# Mutating a minibinder against a fibronectin type-III domain-containing protein

The starting design was a 93-residue minibinder that laid its second helix across the strands and loops of a fibronectin type-III domain-containing protein from a Gemmatimonadaceae bacterium. All structures and binding effects described here are a model's predictions, not experimental measurements.

Target: MRPLVALALMIFAAPSLNGQQPPAHASQLRAVVPVNAVRNPPYLRANEILGRRMPGAQPRVRFEWEHVPGATSYVLTGQWTNNQSWAVRSFEYRVTNRNATSWRANRVTFDVMLAHGSHSWKLVAIFGPGDAGDFQNPAQVSFDIRDR

Starting design: MSKDEFELKFIQEKGKPPKYEITIKGEGKSLKVTVEPDPKKIKKLNKLEKEDREQKIAQLKNRVMFVFDDYLIGKITEEEFKEYVKELVKEEL

Here is the predicted structure of the unmutated complex.
Amino acid sequence: MRPLVALALMIFAAPSLNGQQPPAHASQLRAVVPVNAVRNPPYLRANEILGRRMPGAQPRVRFEWEHVPGATSYVLTGQWTNNQSWAVRSFEYRVTNRNATSWRANRVTFDVMLAHGSHSWKLVAIFGPGDAGDFQNPAQVSFDIRDR
Amino acid sequence: MSKDEFELKFIQEKGKPPKYEITIKGEGKSLKVTVEPDPKKIKKLNKLEKEDREQKIAQLKNRVMFVFDDYLIGKITEEEFKEYVKELVKEEL
Repeated sequence: MRPLVALALMIFAAPSLNGQQPPAHASQLRAVVPVNAVRNPPYLRANEILGRRMPGAQPRVRFEWEHVPGATSYVLTGQWTNNQSWAVRSFEYRVTNRNATSWRANRVTFDVMLAHGSHSWKLVAIFGPGDAGDFQNPAQVSFDIRDR
Repeated sequence: MSKDEFELKFIQEKGKPPKYEITIKGEGKSLKVTVEPDPKKIKKLNKLEKEDREQKIAQLKNRVMFVFDDYLIGKITEEEFKEYVKELVKEEL
């Protein structure tokens, strides 16, 4: 019962954030960077918004976070496990001021229709090419969506 | 190892309404669904920047693949799956 591997979920228009971190050998030991140098939102929240009017029990989930000054976009990635089939799928969204549900000076929201199952989501701020928040310290949230 | 596949085609023939043809493949299954979209939404989608259009299609794909898994395990029938895909296309595109 081995479902498709993650690469069957297609089309990462931008692959993972490989340009944001140099190899460990190139990075000499430095003083510990203060917490504010993480440059990611301090939290990621997820709330079910519109009950289950959607076919197939795909509730609308609102992701919400504090906008990081200077961020031009965010990479929101998720992993979903179907609790019946044990299928695992990965998702990646690039959230910009054009496609966000709301984009305010201090708060961004992004709505996604999600299926029942187990979810784990992470968020990294993007400031420009090769300029991103610390991907080892993403904002993150995990939750289950029950089949009702 | 086979891979899942999702393909969206826009089909426009002279004198006929435009339509989307969606092909979904995985686990030895291959399904096609045809949907007539709202012409206003087609124009809106085509005005988007390529990246934004690709993200809307990715959102549709993800929602379709959630339901495809239910079809594969027999929770819904092929007919129910196809009707759901049509509803998702109308909602997302």

Binder F66 sat among target Q58, W80, F91, L114 and A115, while binder Q55, Q59 and N62 lined target Y93. Around them, salt bridges joined binder D4 and D69 to target R89, binder D52 to target R98, and binder K75 to target D147. Each mutant was made from, and compared with, the best design so far, called the template.

## A58→K

Binder A58, in helix 2, had no steady contact with the target. With lysine there, the mutant was predicted to bind more tightly and became the template. The pose shifted, and K58 hydrogen-bonded to the backbone of target E92 and lay against target Y93. The longer side chain probably reached a strand that alanine could not.

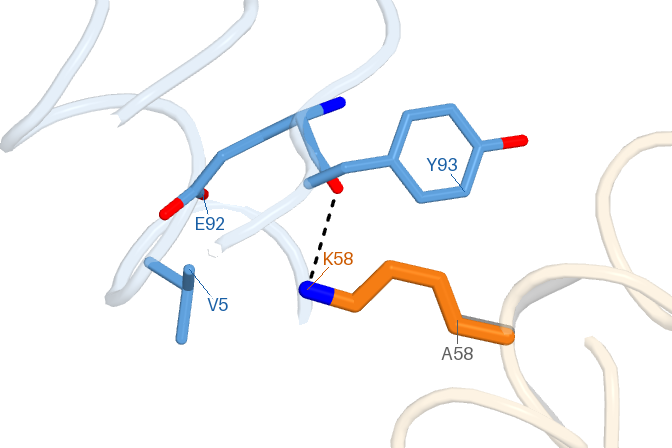
A58→K with target E92 and Y93, showing the old side chain in gray, the new one in orange and target residues in blue. In every panel, a dashed line is a polar contact in that particular model; the text goes by what most predictions agree on, which may be fewer bonds.

## E51→R

Binder E51, also in helix 2, formed a salt bridge with target R98. Reversing its charge gave weaker predicted binding, so the template stayed. R51 put a positive charge close to that same arginine, probably replacing attraction with repulsion.

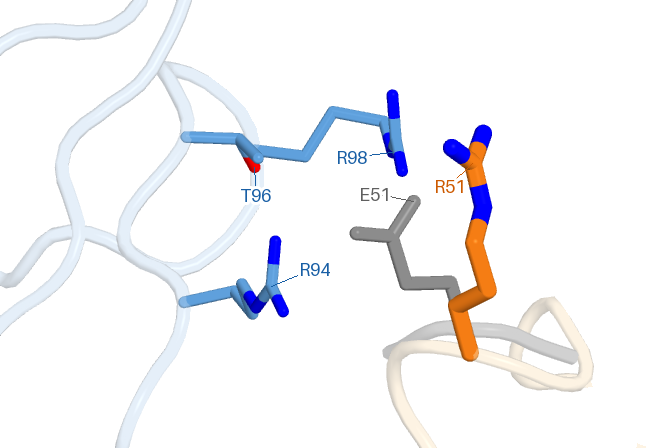
E51→R with target R94, T96 and R98.

## R63→Q

Binder R63, in helix 2, hydrogen-bonded to target Q58 and packed against both it and target M113. The mutant was predicted to bind far more weakly and was dropped. In a shifted pose, Q63 touched only target M113, suggesting that glutamine was too small to cover this patch.

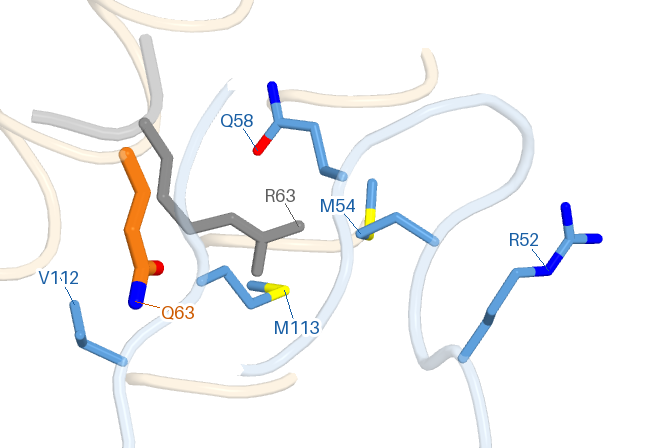
R63→Q with target Q58 and M113.

## K3→R

Binder K3 lay in the N-terminal loop, with no lasting target contact. Predicted binding was essentially unchanged, and the template was kept. Arginine found no partner either, as might be expected of a conservative swap outside the interface.

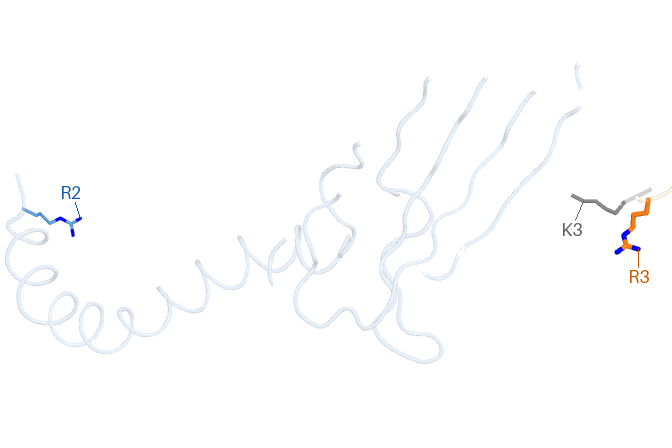
K3→R with target R2.

## N62→S, R63→L and E91→K

Binder N62 packed on target F91 and hydrogen-bonded to target Y93, binder R63 held target Q58 and M113, and binder E91, in helix 3, grazed target R52 and M54. This combination was predicted to bind much more weakly and was discarded. The pose moved, S62 kept only target F91, L63 kept only target M113, and K91 had no steady partner. Lost hydrogen bonds may have mattered, but no single mutation could be blamed.

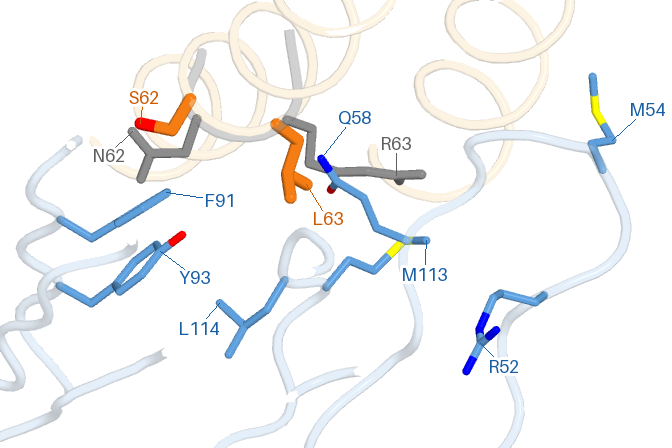
R63→L and N62→S with target Q58, F91, Y93 and M113.

## E5→K, Q12→E and F66→M

Binder E5, in strand 1, and Q12, in a loop, had no steady target contacts, whereas F66 filled the central hydrophobic patch. The triple mutant was predicted to bind more tightly and took over as the template. K5 and E12 stayed out of contact. M66 gave up target Q58 but kept W80, F91, L114 and A115, while binder D70 gained a hydrogen bond to target H116. Flexible methionine may have let the helix settle better, although its effect was not isolated.

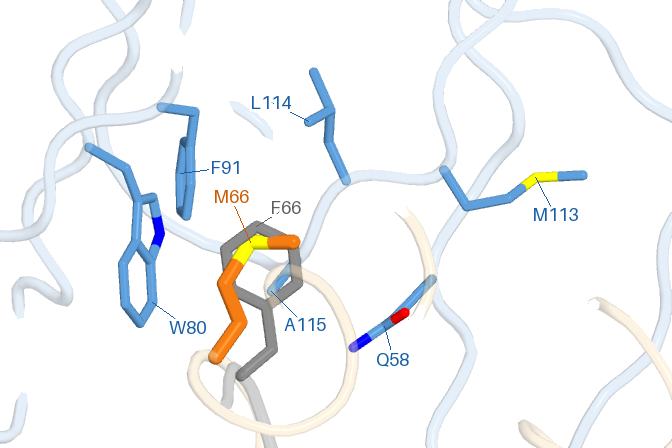
F66→M with target W80, F91, L114 and A115.

## E51→Q, N62→V and E91→Q

Binder E51 paired with target R98, binder N62 met target F91 and Y93, and binder E91 now had no steady partner. Predicted binding was far weaker, leaving the template in place. Q51 lost the salt bridge, V62 touched target F91 but could not hydrogen-bond to Y93, and Q91 reached target M113. Binder K58 also lost its contacts. Any of these changes could have contributed.

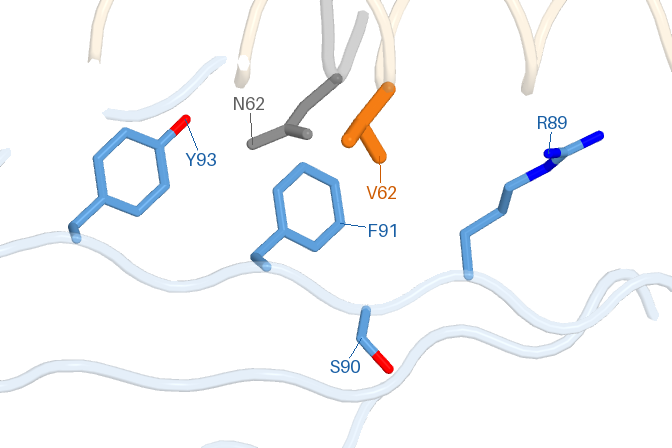
N62→V with target F91 and Y93.

## E51→K

Here the binder glutamate paired with target R98 was replaced on its own. The mutant was predicted to bind more weakly and was set aside. K51 made no steady contact, and although binder E49 took up a salt bridge with target R98, that apparently did not compensate. As with arginine, a positive charge seemed ill-suited to this basic edge.

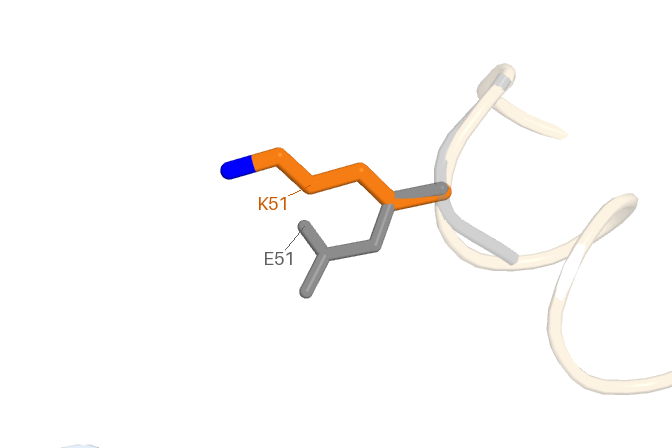
E51→K, with the old binder laid onto the new pose and no target residue near enough to draw.

## D69→N

Binder D69, in helix 2, packed against target W80 and A87 and formed a salt bridge with target R89. The amide version was predicted to bind far more weakly and was not kept. N69 stayed on target W80 and hydrogen-bonded to target S85, but the salt bridge vanished, as did that of binder E51. Because the two side chains are nearly the same size, the carboxylate's charge or hydrogen bonding probably mattered.

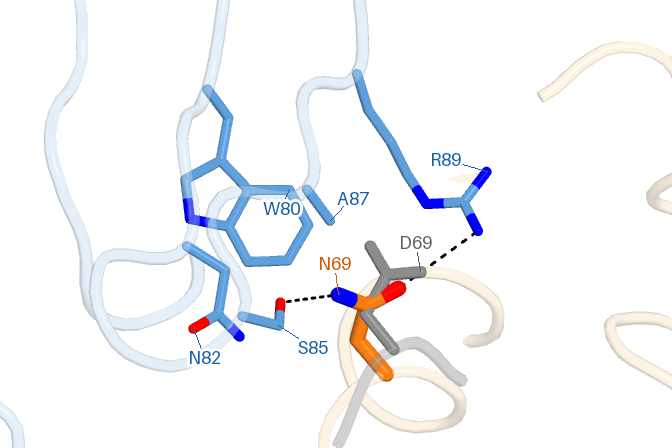
D69→N with target W80, S85, A87 and R89.

## E91→A

Binder E91, in helix 3, had no steady target contact in the template. Trimming it gave weaker predicted binding, and the template stood. A91 made no contact either, so the contacts did not explain the result.

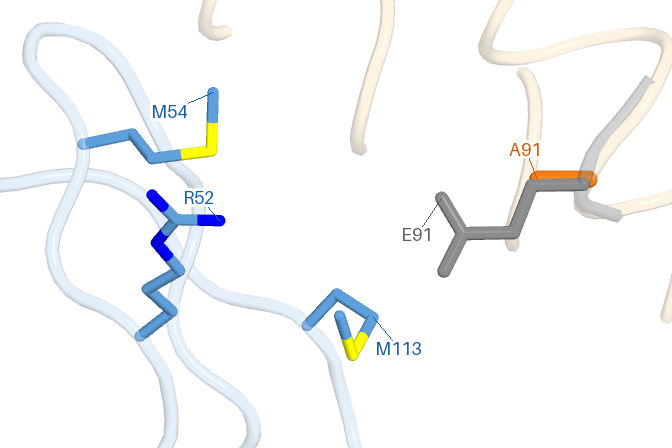
E91→A with target R52, M54 and M113.

## R63→Y

Binder R63 still engaged target Q58 and M113. With tyrosine in its place, the design was predicted to bind more tightly and became the template. Y63 left target Q58 but spread across target M113, L114 and A115, so broad nonpolar packing apparently more than replaced arginine's hydrogen bonding. Binder Q59 also reached target F110. Binder D69 traded its salt bridge with target R89 for a hydrogen bond to target N82, suggesting that this particular bridge was dispensable.

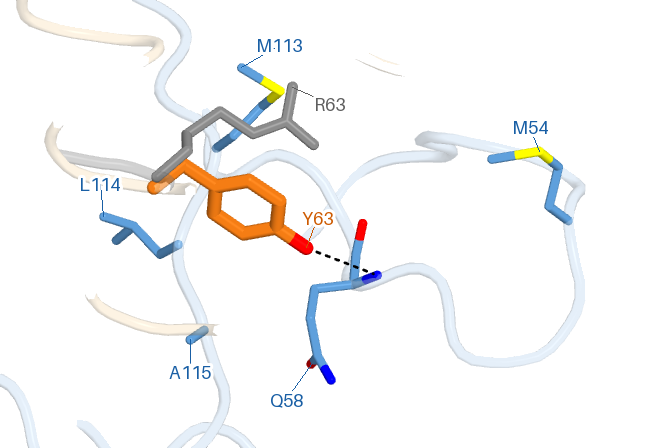
R63→Y with target Q58, M113, L114 and A115.

## E36→K, M66→F and E92→K

Binder E36 was a loop residue without target contacts, and M66 occupied the central patch. Binder E92, in helix 3, formed a salt bridge with target R60 and touched target M113. The mutant was predicted to bind much more weakly and was dropped. K36 remained out of contact, and K92 brought like charge near target R60. F66 regained target Q58, while binder Y63 slid off target L114 and A115. Repulsion and crowding between the rings were both plausible causes.

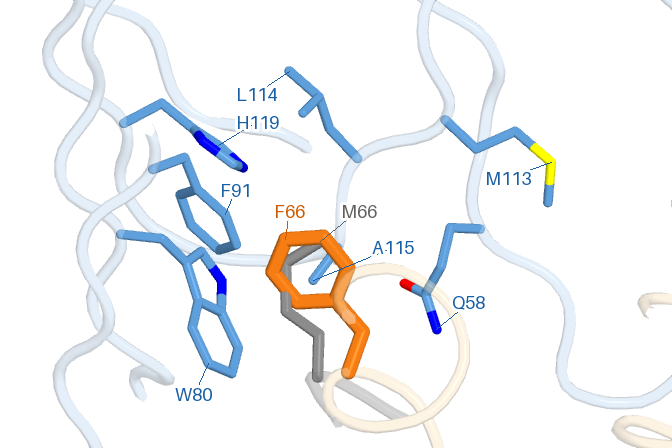
M66→F with target Q58, W80, F91, L114 and A115.

## K58→V, N62→I and E92→Q

Binder K58 hydrogen-bonded to the backbone of target E92, binder N62 met target F91 and Y93, and binder E92 engaged target R60 and M113. Far weaker binding was predicted, so the template was retained. In a shifted pose, V58 lost contact, I62 kept only target F91, and Q92 merely brushed target M113. Each mutation removed a polar interaction, and their shares could not be separated.

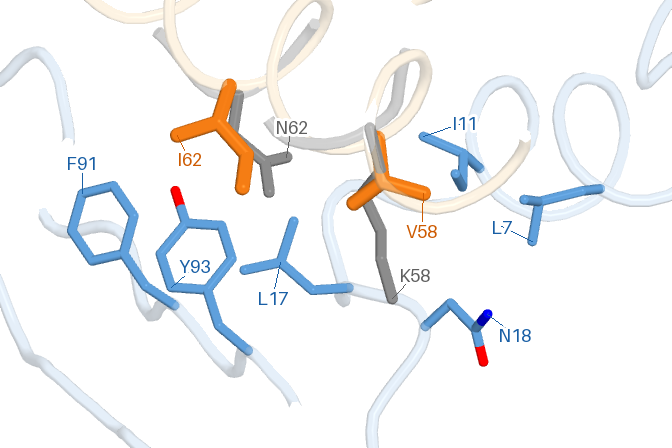
N62→I and K58→V with target F91 and Y93, with the old binder laid onto the new pose.

## Q59→E

Binder Q59, in helix 2, rested against target Y93 and F110. The mutant was predicted to bind about as tightly as the template and did not replace it. E59 kept both contacts, suggesting that shape counted for more than charge here.

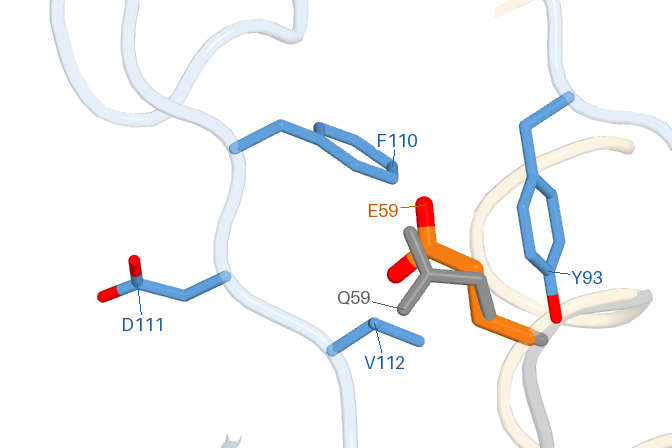
Q59→E with target Y93 and F110.

## Y63→Q, M66→F and E92→K

Binder Y63 covered target M113, L114 and A115, binder M66 filled the adjoining patch, and binder E92 engaged target R60 and M113. Together the mutations gave far weaker predicted binding and were not adopted. The pose shifted, and Q63 packed only on target M113, its backbone hydrogen-bonding to target Q58. F66 added target Q58 to its contacts, and K92 had no steady partner. The outcome fitted the earlier glutamine at position 63, though the other mutations may have contributed.

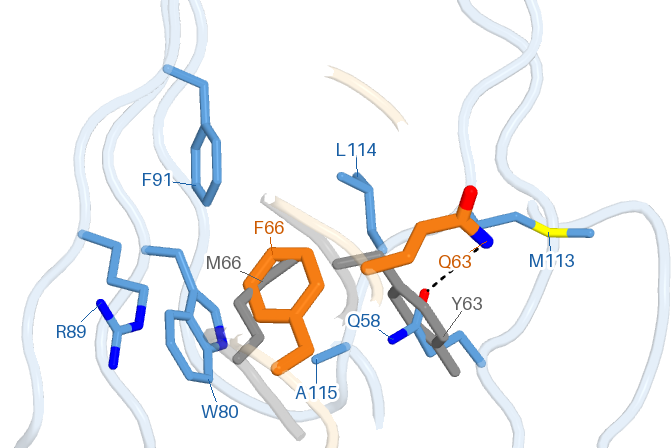
M66→F and Y63→Q with target Q58, W80, F91, M113, L114 and A115.

## The final design

The best design was the template carrying E5→K, Q12→E, A58→K, R63→Y and F66→M. It was predicted to bind far more tightly than the starting design, with a confidently modelled interface.

Final design: MSKDKFELKFIEEKGKPPKYEITIKGEGKSLKVTVEPDPKKIKKLNKLEKEDREQKIKQLKNYVMMVFDDYLIGKITEEEFKEYVKELVKEEL

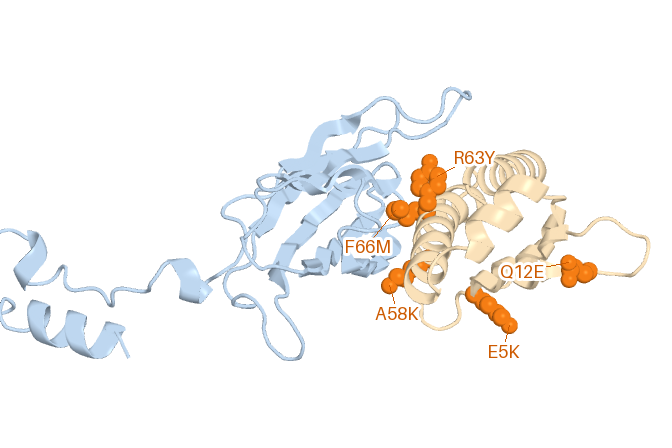
The final complex, with the target in pale blue, the binder in pale orange and side chains that differ from the start as orange spheres.

## What this target wants from a binder

The predictions favored a helix covering target W80, F91 and M113 to A115. Binder position 63 did best with a broad tyrosine ring and poorly with glutamine. Methionine was favored beside it at 66, though only ever tested alongside other mutations. Along the target strand bearing E92 and Y93, the models preferred a long hydrogen-bond donor at binder 58 and accepted glutamine or glutamate at 59. Asparagine at binder 62 also appeared useful, since every combination that replaced it lost the hydrogen bond to target Y93 and was predicted to bind far more weakly.

Around this core, the predictions favored acidic binder residues: E51 facing target R94 and R98, D69 beside target W80 and N82, and, on less direct evidence, E91 and E92 near target R52 and R60. They argued against placing positive charges opposite these arginines, neutralizing binder D69, or trimming binder E91 just because it showed no steady contact.